# An antibody Fv against PemK, one swap at a time

The surface this antibody covered on PemK, a growth inhibitor from Sphingomonadaceae, was made of two helical stretches and the loops and strands beside them. It mixed valines, prolines and glycines with serines and a couple of basic side chains.

Target sequence: MADTHFPAVGEIINYVFLFHHEAQHRDEGVKERPCVVVAVDAAKRQVIVAPLTTKGERYPNTLPVPSVVAKGASLSGATAVVLDDLNIFTWLGYDVRPLHDTDSVYIGRFPPGFTASIMQKLLAGRPTNRD

Starting Fv: VH: QITLKESGPTLVKPTQTLTLTCTFSGFSMTEPRALVSWIRQPPGKALEWLASITNNDDKENNPSLKSRLTVTKDTSKNQVVLTMTNMDPVDTATYYCARAGTSYDAYGAFPIWGQGTLVTVSS VL: DIQMTQSPSSLSTSVGDRVTITCRASQDIYGALAWYQQKPGKAPKLLIYAASSLESGVASRFSGSGSGTDFTFTISSLQPEDVATYFCQQNYNFPFTFGQGTKLEIK

Co-folded model of the target and the binder:
Amino acid sequence: MADTHFPAVGEIINYVFLFHHEAQHRDEGVKERPCVVVAVDAAKRQVIVAPLTTKGERYPNTLPVPSVVAKGASLSGATAVVLDDLNIFTWLGYDVRPLHDTDSVYIGRFPPGFTASIMQKLLAGRPTNRD
Amino acid sequence: QITLKESGPTLVKPTQTLTLTCTFSGFSMTEPRALVSWIRQPPGKALEWLASITNNDDKENNPSLKSRLTVTKDTSKNQVVLTMTNMDPVDTATYYCARAGTSYDAYGAFPIWGQGTLVTVSS
Amino acid sequence: DIQMTQSPSSLSTSVGDRVTITCRASQDIYGALAWYQQKPGKAPKLLIYAASSLESGVASRFSGSGSGTDFTFTISSLQPEDVATYFCQQNYNFPFTFGQGTKLEIK
């Protein structure tokens, strides 16, 4: 049984993210990827996520994840947070996916200080609704 | 209970290679977010991080000493080994092994330290 | 490399006094800061991690605060057993780096 408890801000989930550019011509994301939870509303069970990428040079607005933070969160490669693209959905949601090697949808968690900095640096307006 | 203990020579001549072993109990290097580091302290001076090794065999060396340092692990023996080449009298210090916290907030902070071993580099 | 600058280098004060030690990072470390106590001949003891989180078993008179580049360590009421050297460490990025320490003494 997958670990599917309601997430906290700073947790990283395995999620099929739909980028704003993709939403113009598709209604599903391309693949599952690590996404960091940047806001929650527990009463409405709503979750807002930002995607992580190892290809930060392809995005205009990213926050690089330092190597210690990435290692602590079980992330590989050079990881960055995309700051200008968000998804919102009701938990658990179809796009939340279990990891191949575990019964969990959770990859890891960023420390509170780094998480707060992500939220301070977010540039996105309205998130893409995935409900 | 988690413990770590440093072992190896206490006196080394200049140019020799230092090999130190950290032997630990109460955890395994197969555990998630296991990170063991070598940290030294010259007498009366600040701590200096030397090297780290993780459960995934990821290794990091202090860039100021990079070519001199090798860190390895033997998971079956619960050991982490530091090798430091071309020792010099300025390398005289107490050498510690330490284990990082395993929570996401404490990763890279060190709640658990060995007692340390003084290594003197002298002719 | 991230330099950690600690102030003051030494401090002499009375039992019961409030003690404040500061640590400045050369760049934003996003709260990835630890505080240690070290007594002569002993390994460092972790007191605080993540800038403000108290390590298990550590007395509540110890606290930490700060964000960005500026961090503060406080002993609310100095006790005789708190005589030690205190130092900060950033764990934001490799190489891990430490402040030079603050030697705390009682008048």

Every structure and outcome here came from computation, and none was measured at the bench. Binder residues carry H: or L: for the heavy or light chain, target residues have no prefix, and numbering is sequential along each chain rather than by an antibody scheme. Each variant was compared with the working design, the best one up to that point.

## H:Y107E

H:Y107, in CDR-H3, lay against K71 and G72, and this swap replaced its ring with a charged glutamate. Under H:Y107E, predicted binding was far worse. No reliable complex emerged, and the tyrosine stayed. Glycine leaves a helix's backbone exposed, and a flat ring probably covered that spot much better than a carboxylate could.

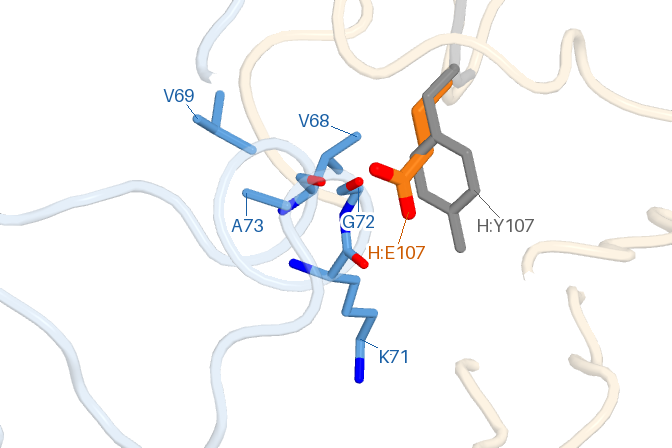
H:Y107E laid onto the earlier design's pose near V68, K71 and G72, with the old side chain gray, the new one orange and target residues blue. Dashes in these pictures mark polar contacts in a single prediction; only those that persist from model to model count as bonds in the text.

## H:E60D

H:E60, in CDR-H2, touched K71 and formed a salt bridge with it; aspartate offered the same charge with one methylene less. Modeling suggested that the binder retained about the same affinity, and the working design stood. H:D60 kept the salt bridge but lost the packing, which therefore seemed to contribute little.

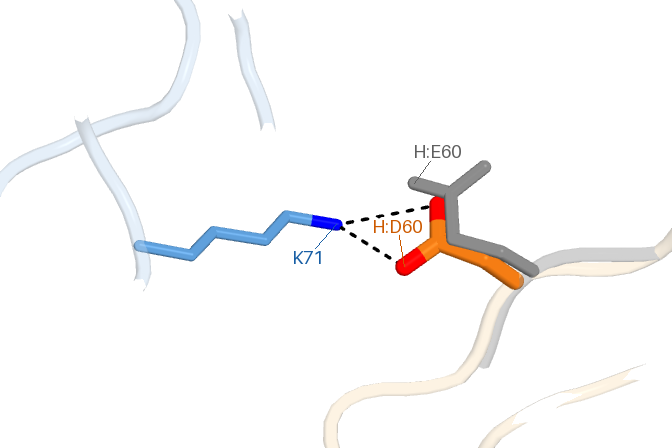
H:E60D beside the target's K71.

## L:F94I

L:F94, in CDR-L3, rested on S67, V68 and K71, and was swapped for isoleucine, another hydrophobic residue. Honestly, the mutant looked like a long step backward in the prediction. It could not be placed on PemK with confidence and was dropped. Hydrophobicity alone was apparently not enough, perhaps because a shorter, branched side chain could not cover what the ring had.

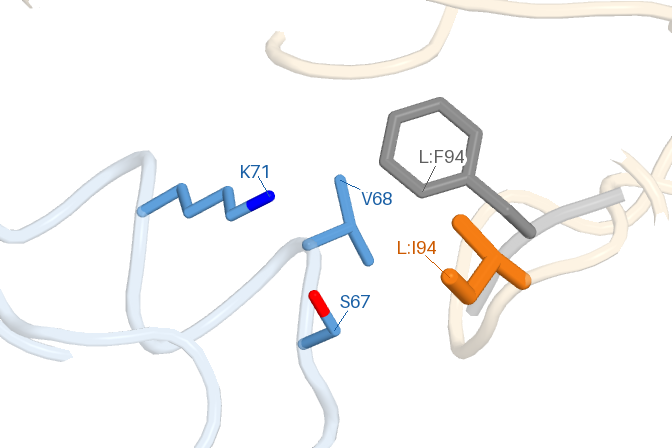
L:F94I with target residues S67, V68 and K71.

## H:Y104E

This variant put glutamate in place of H:Y104, which reached from CDR-H3 to G72, G108 and R109. The computed result was much weaker binding, so the swap was set aside. An acid near R109 might have been expected to pair with it, but there was no dependable pose to inspect. One possibility was that the charge lost its surrounding water without finding a partner.

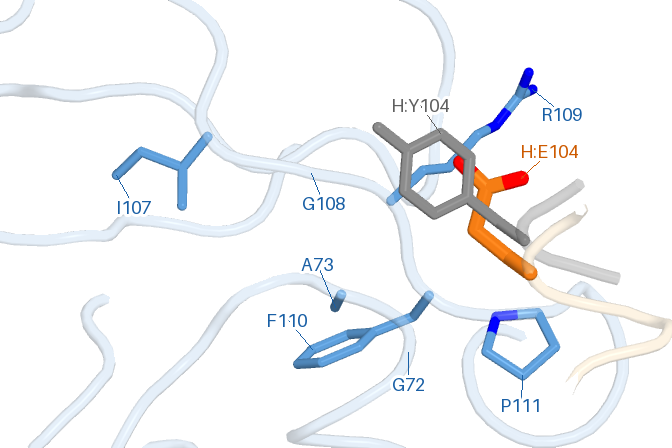
H:Y104E among target residues including G72, G108 and R109.

## H:Y107N

Here the tyrosine over K71 and G72 became asparagine, polar but uncharged. As I read the prediction, H:Y107N was a heavy loss for binding. The binding mode became uncertain, and the tyrosine was retained. Since a neutral residue had now failed too, loss of the ring seemed a better explanation than charge alone.

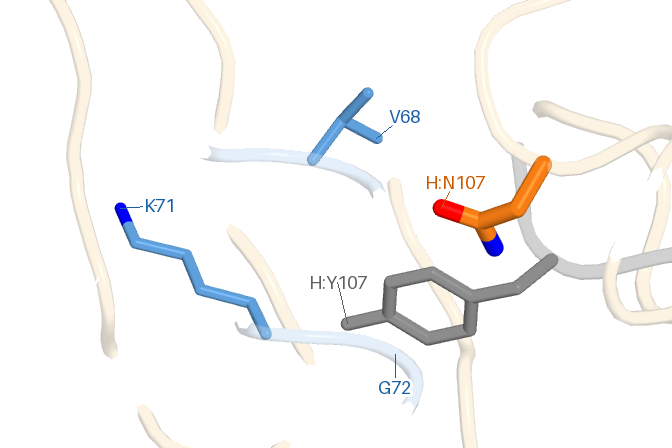
H:Y107N with target residues V68, K71 and G72.

## L:F94Y

Tyrosine added a single hydroxyl to the L:F94 ring that sat on S67, V68 and K71. If this swap were made, the model indicated, binding would probably be badly compromised. The variant gave no convincing complex and was discarded. The hydroxyl may have lacked either room or a hydrogen-bond partner.

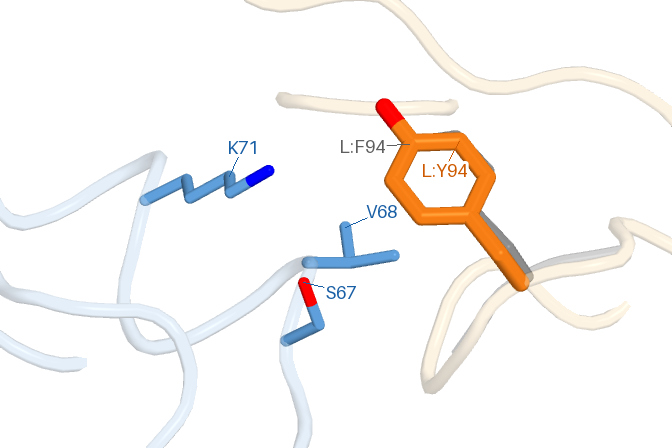
L:F94Y beside the target's S67, V68 and K71.

## L:F94Q

The same phenylalanine, against S67, V68 and K71, was next exchanged for a flexible, polar glutamine. Under L:F94Q, modeled binding was much worse. No trustworthy pose remained, and L:F94 stayed. An amide was presumably a poor substitute for a ring against the methyl groups of V68.

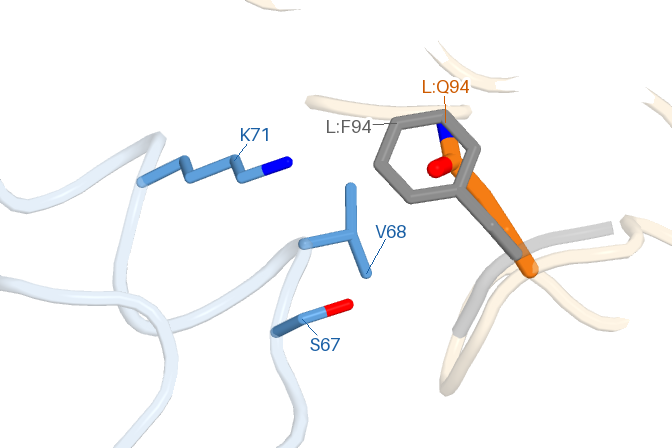
L:F94Q with target residues S67, V68 and K71.

## L:A32Q

L:A32, in CDR-L1, made no consistent contact with PemK and was lengthened to glutamine. Modeling suggested that the binder gained affinity, and this variant became the working design. L:Q32 reached P111, while H:E60 and L:F94 stopped packing against K71. The longer side chain probably closed a gap that alanine could not span, which would have outweighed those losses.

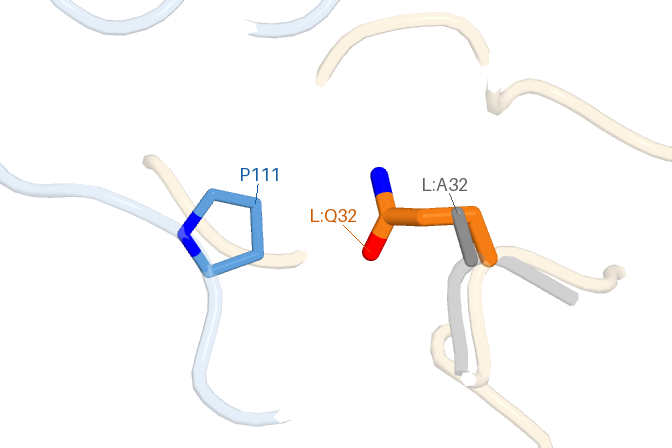
L:A32Q beside the target's P111.

## L:F94Q revisited

With L:Q32 in place, the ring of L:F94 leaned on V68, and glutamine was tried there again. Frankly, the mutant looked like a major setback for predicted binding. It had no well-defined pose and was not kept. The added contact at P111 apparently could not make up for losing the ring.

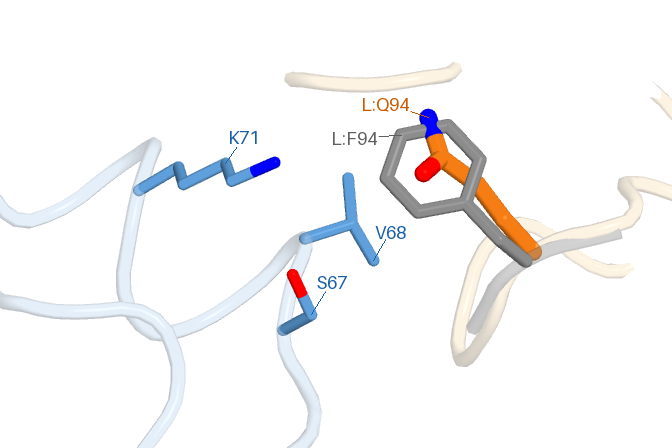
L:F94Q near the target's S67, V68 and K71.

## L:F96Y

L:F96, also in CDR-L3, touched V68, and this swap gave it a hydroxyl. Computed binding was far weaker, leaving the working design unchanged. Without a credible complex I could only infer the cause: as at L:F94, a polar tip may have fitted badly into the nonpolar packing around V68.

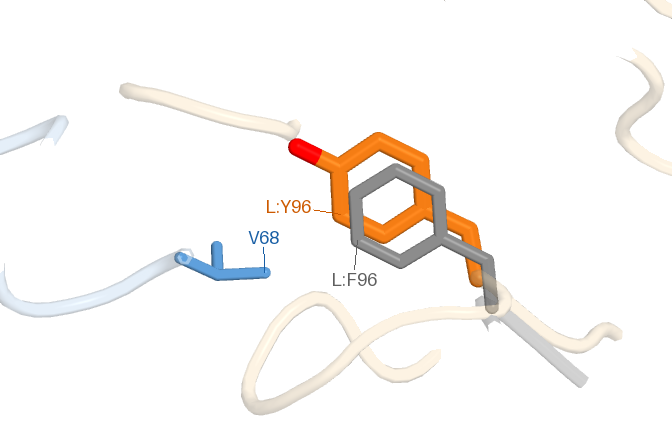
L:F96Y beside the target's V68.

## H:Y104P

H:Y104, which at this stage lay on G108 and R109, was replaced by proline. The way I saw it, the model made this a gain for binding, and the swap joined L:A32Q in the working design.

H:P104 still touched R109, and its neighbor H:D105 gained a salt bridge to that arginine. H:R33 also picked up a hydrogen bond to S74, while H:E60 lost its salt bridge to K71. Proline restricts the backbone and may have set CDR-H3 in a shape that presented H:D105 to R109. Glutamate would have removed the ring without supplying that restraint.

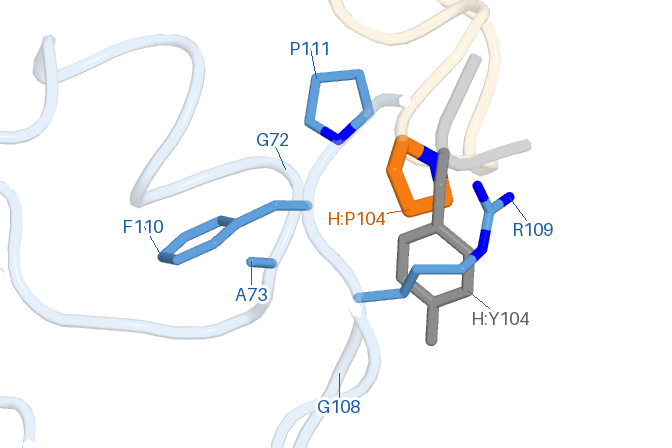
H:Y104P among target residues including G108, R109 and P111.

## H:Y107Q

H:Y107 now covered V68 as well as K71 and G72, and was swapped for glutamine, a longer amide than asparagine. Were this swap made, binding would be expected to suffer severely. The model found no secure placement, and the tyrosine remained. Together with glutamate and asparagine, this suggested that smaller polar side chains could not replace its broad face.

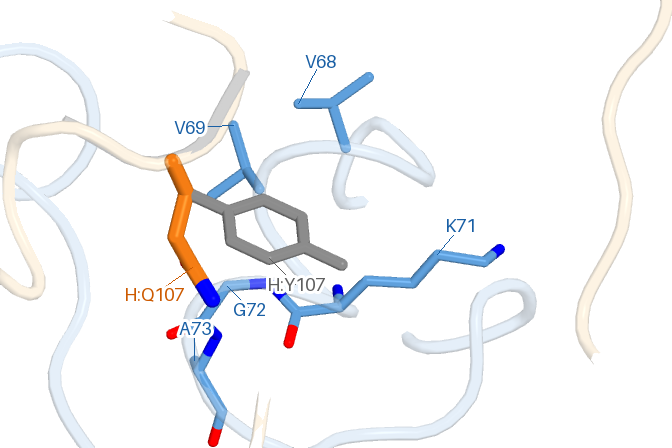
H:Y107Q laid onto the earlier design's pose near the target's V68, K71 and G72.

## H:T54W

H:T54, in CDR-H2, touched K71 and was enlarged to tryptophan. Under H:T54W, predicted binding was essentially unaffected, so the threonine was kept. H:W54 also lay against K71; elsewhere H:R33 gained packing with S74 and L:N93 lost its packing with P66. The position seemed to have room for bulk but little use for it.

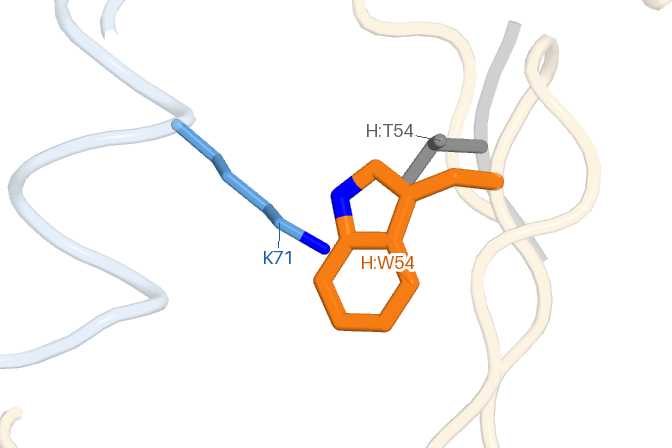
H:T54W beside the target's K71.

## L:Y92A

L:Y92, in CDR-L3, lay across P66 and V69, and alanine cut it back to a methyl group. Modeling suggested that the binder gained affinity, and the swap was carried forward.

The backbone of L:A92 hydrogen-bonded to the backbone of V68 and V69. L:Y30 gained contact with P66 and F114, and L:Q32 with V69, while packing was lost between H:R33 and G72, and from H:T54 and H:D58 to K71. Removing the ring probably let the light chain settle closer, with neighbors taking over the surface it had covered.

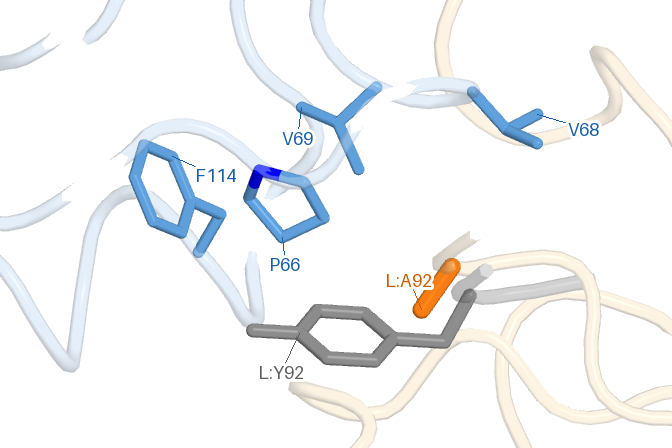
L:Y92A with target residues P66, V68, V69 and F114.

## The final design

The best design overall was L:A32Q+H:Y104P+L:Y92A. It was predicted to bind far better than the start, and its interface was modeled with confidence.

Final Fv: VH: QITLKESGPTLVKPTQTLTLTCTFSGFSMTEPRALVSWIRQPPGKALEWLASITNNDDKENNPSLKSRLTVTKDTSKNQVVLTMTNMDPVDTATYYCARAGTSPDAYGAFPIWGQGTLVTVSS VL: DIQMTQSPSSLSTSVGDRVTITCRASQDIYGQLAWYQQKPGKAPKLLIYAASSLESGVASRFSGSGSGTDFTFTISSLQPEDVATYFCQQNANFPFTFGQGTKLEIK

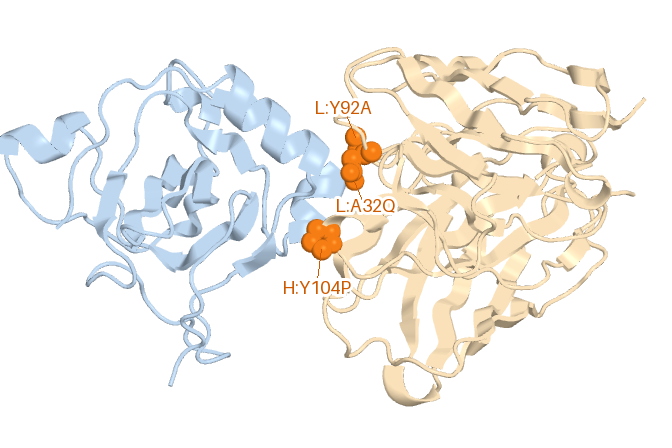
The whole final complex, with PemK pale blue, the binder pale orange and the side chains that differ from the start as orange spheres.

## What PemK wanted from a binder

The predictions favored aromatic cover for the helix bearing V68, K71 and G72: tyrosine at H:107 and phenylalanine at L:94 and L:96. They strongly disfavored smaller polar residues at H:107, isoleucine or glutamine at L:94, and even an added hydroxyl on either phenylalanine.

Around that core, they favored a small residue at L:92, whose backbone could meet the helix, and a longer one at L:32, where glutamine reached V69 and P111. At H:104 they preferred proline, with H:D105 pairing with R109, whereas glutamate at H:104 itself was something to avoid.

The final model also had H:D58 paired with K71, L:N93 hydrogen-bonded to S67, and L:Y30 against P66, F114 and S117, though no swap tested those positions. Near K71, neither a shorter acid at H:60 nor more bulk at H:54 offered a predicted advantage.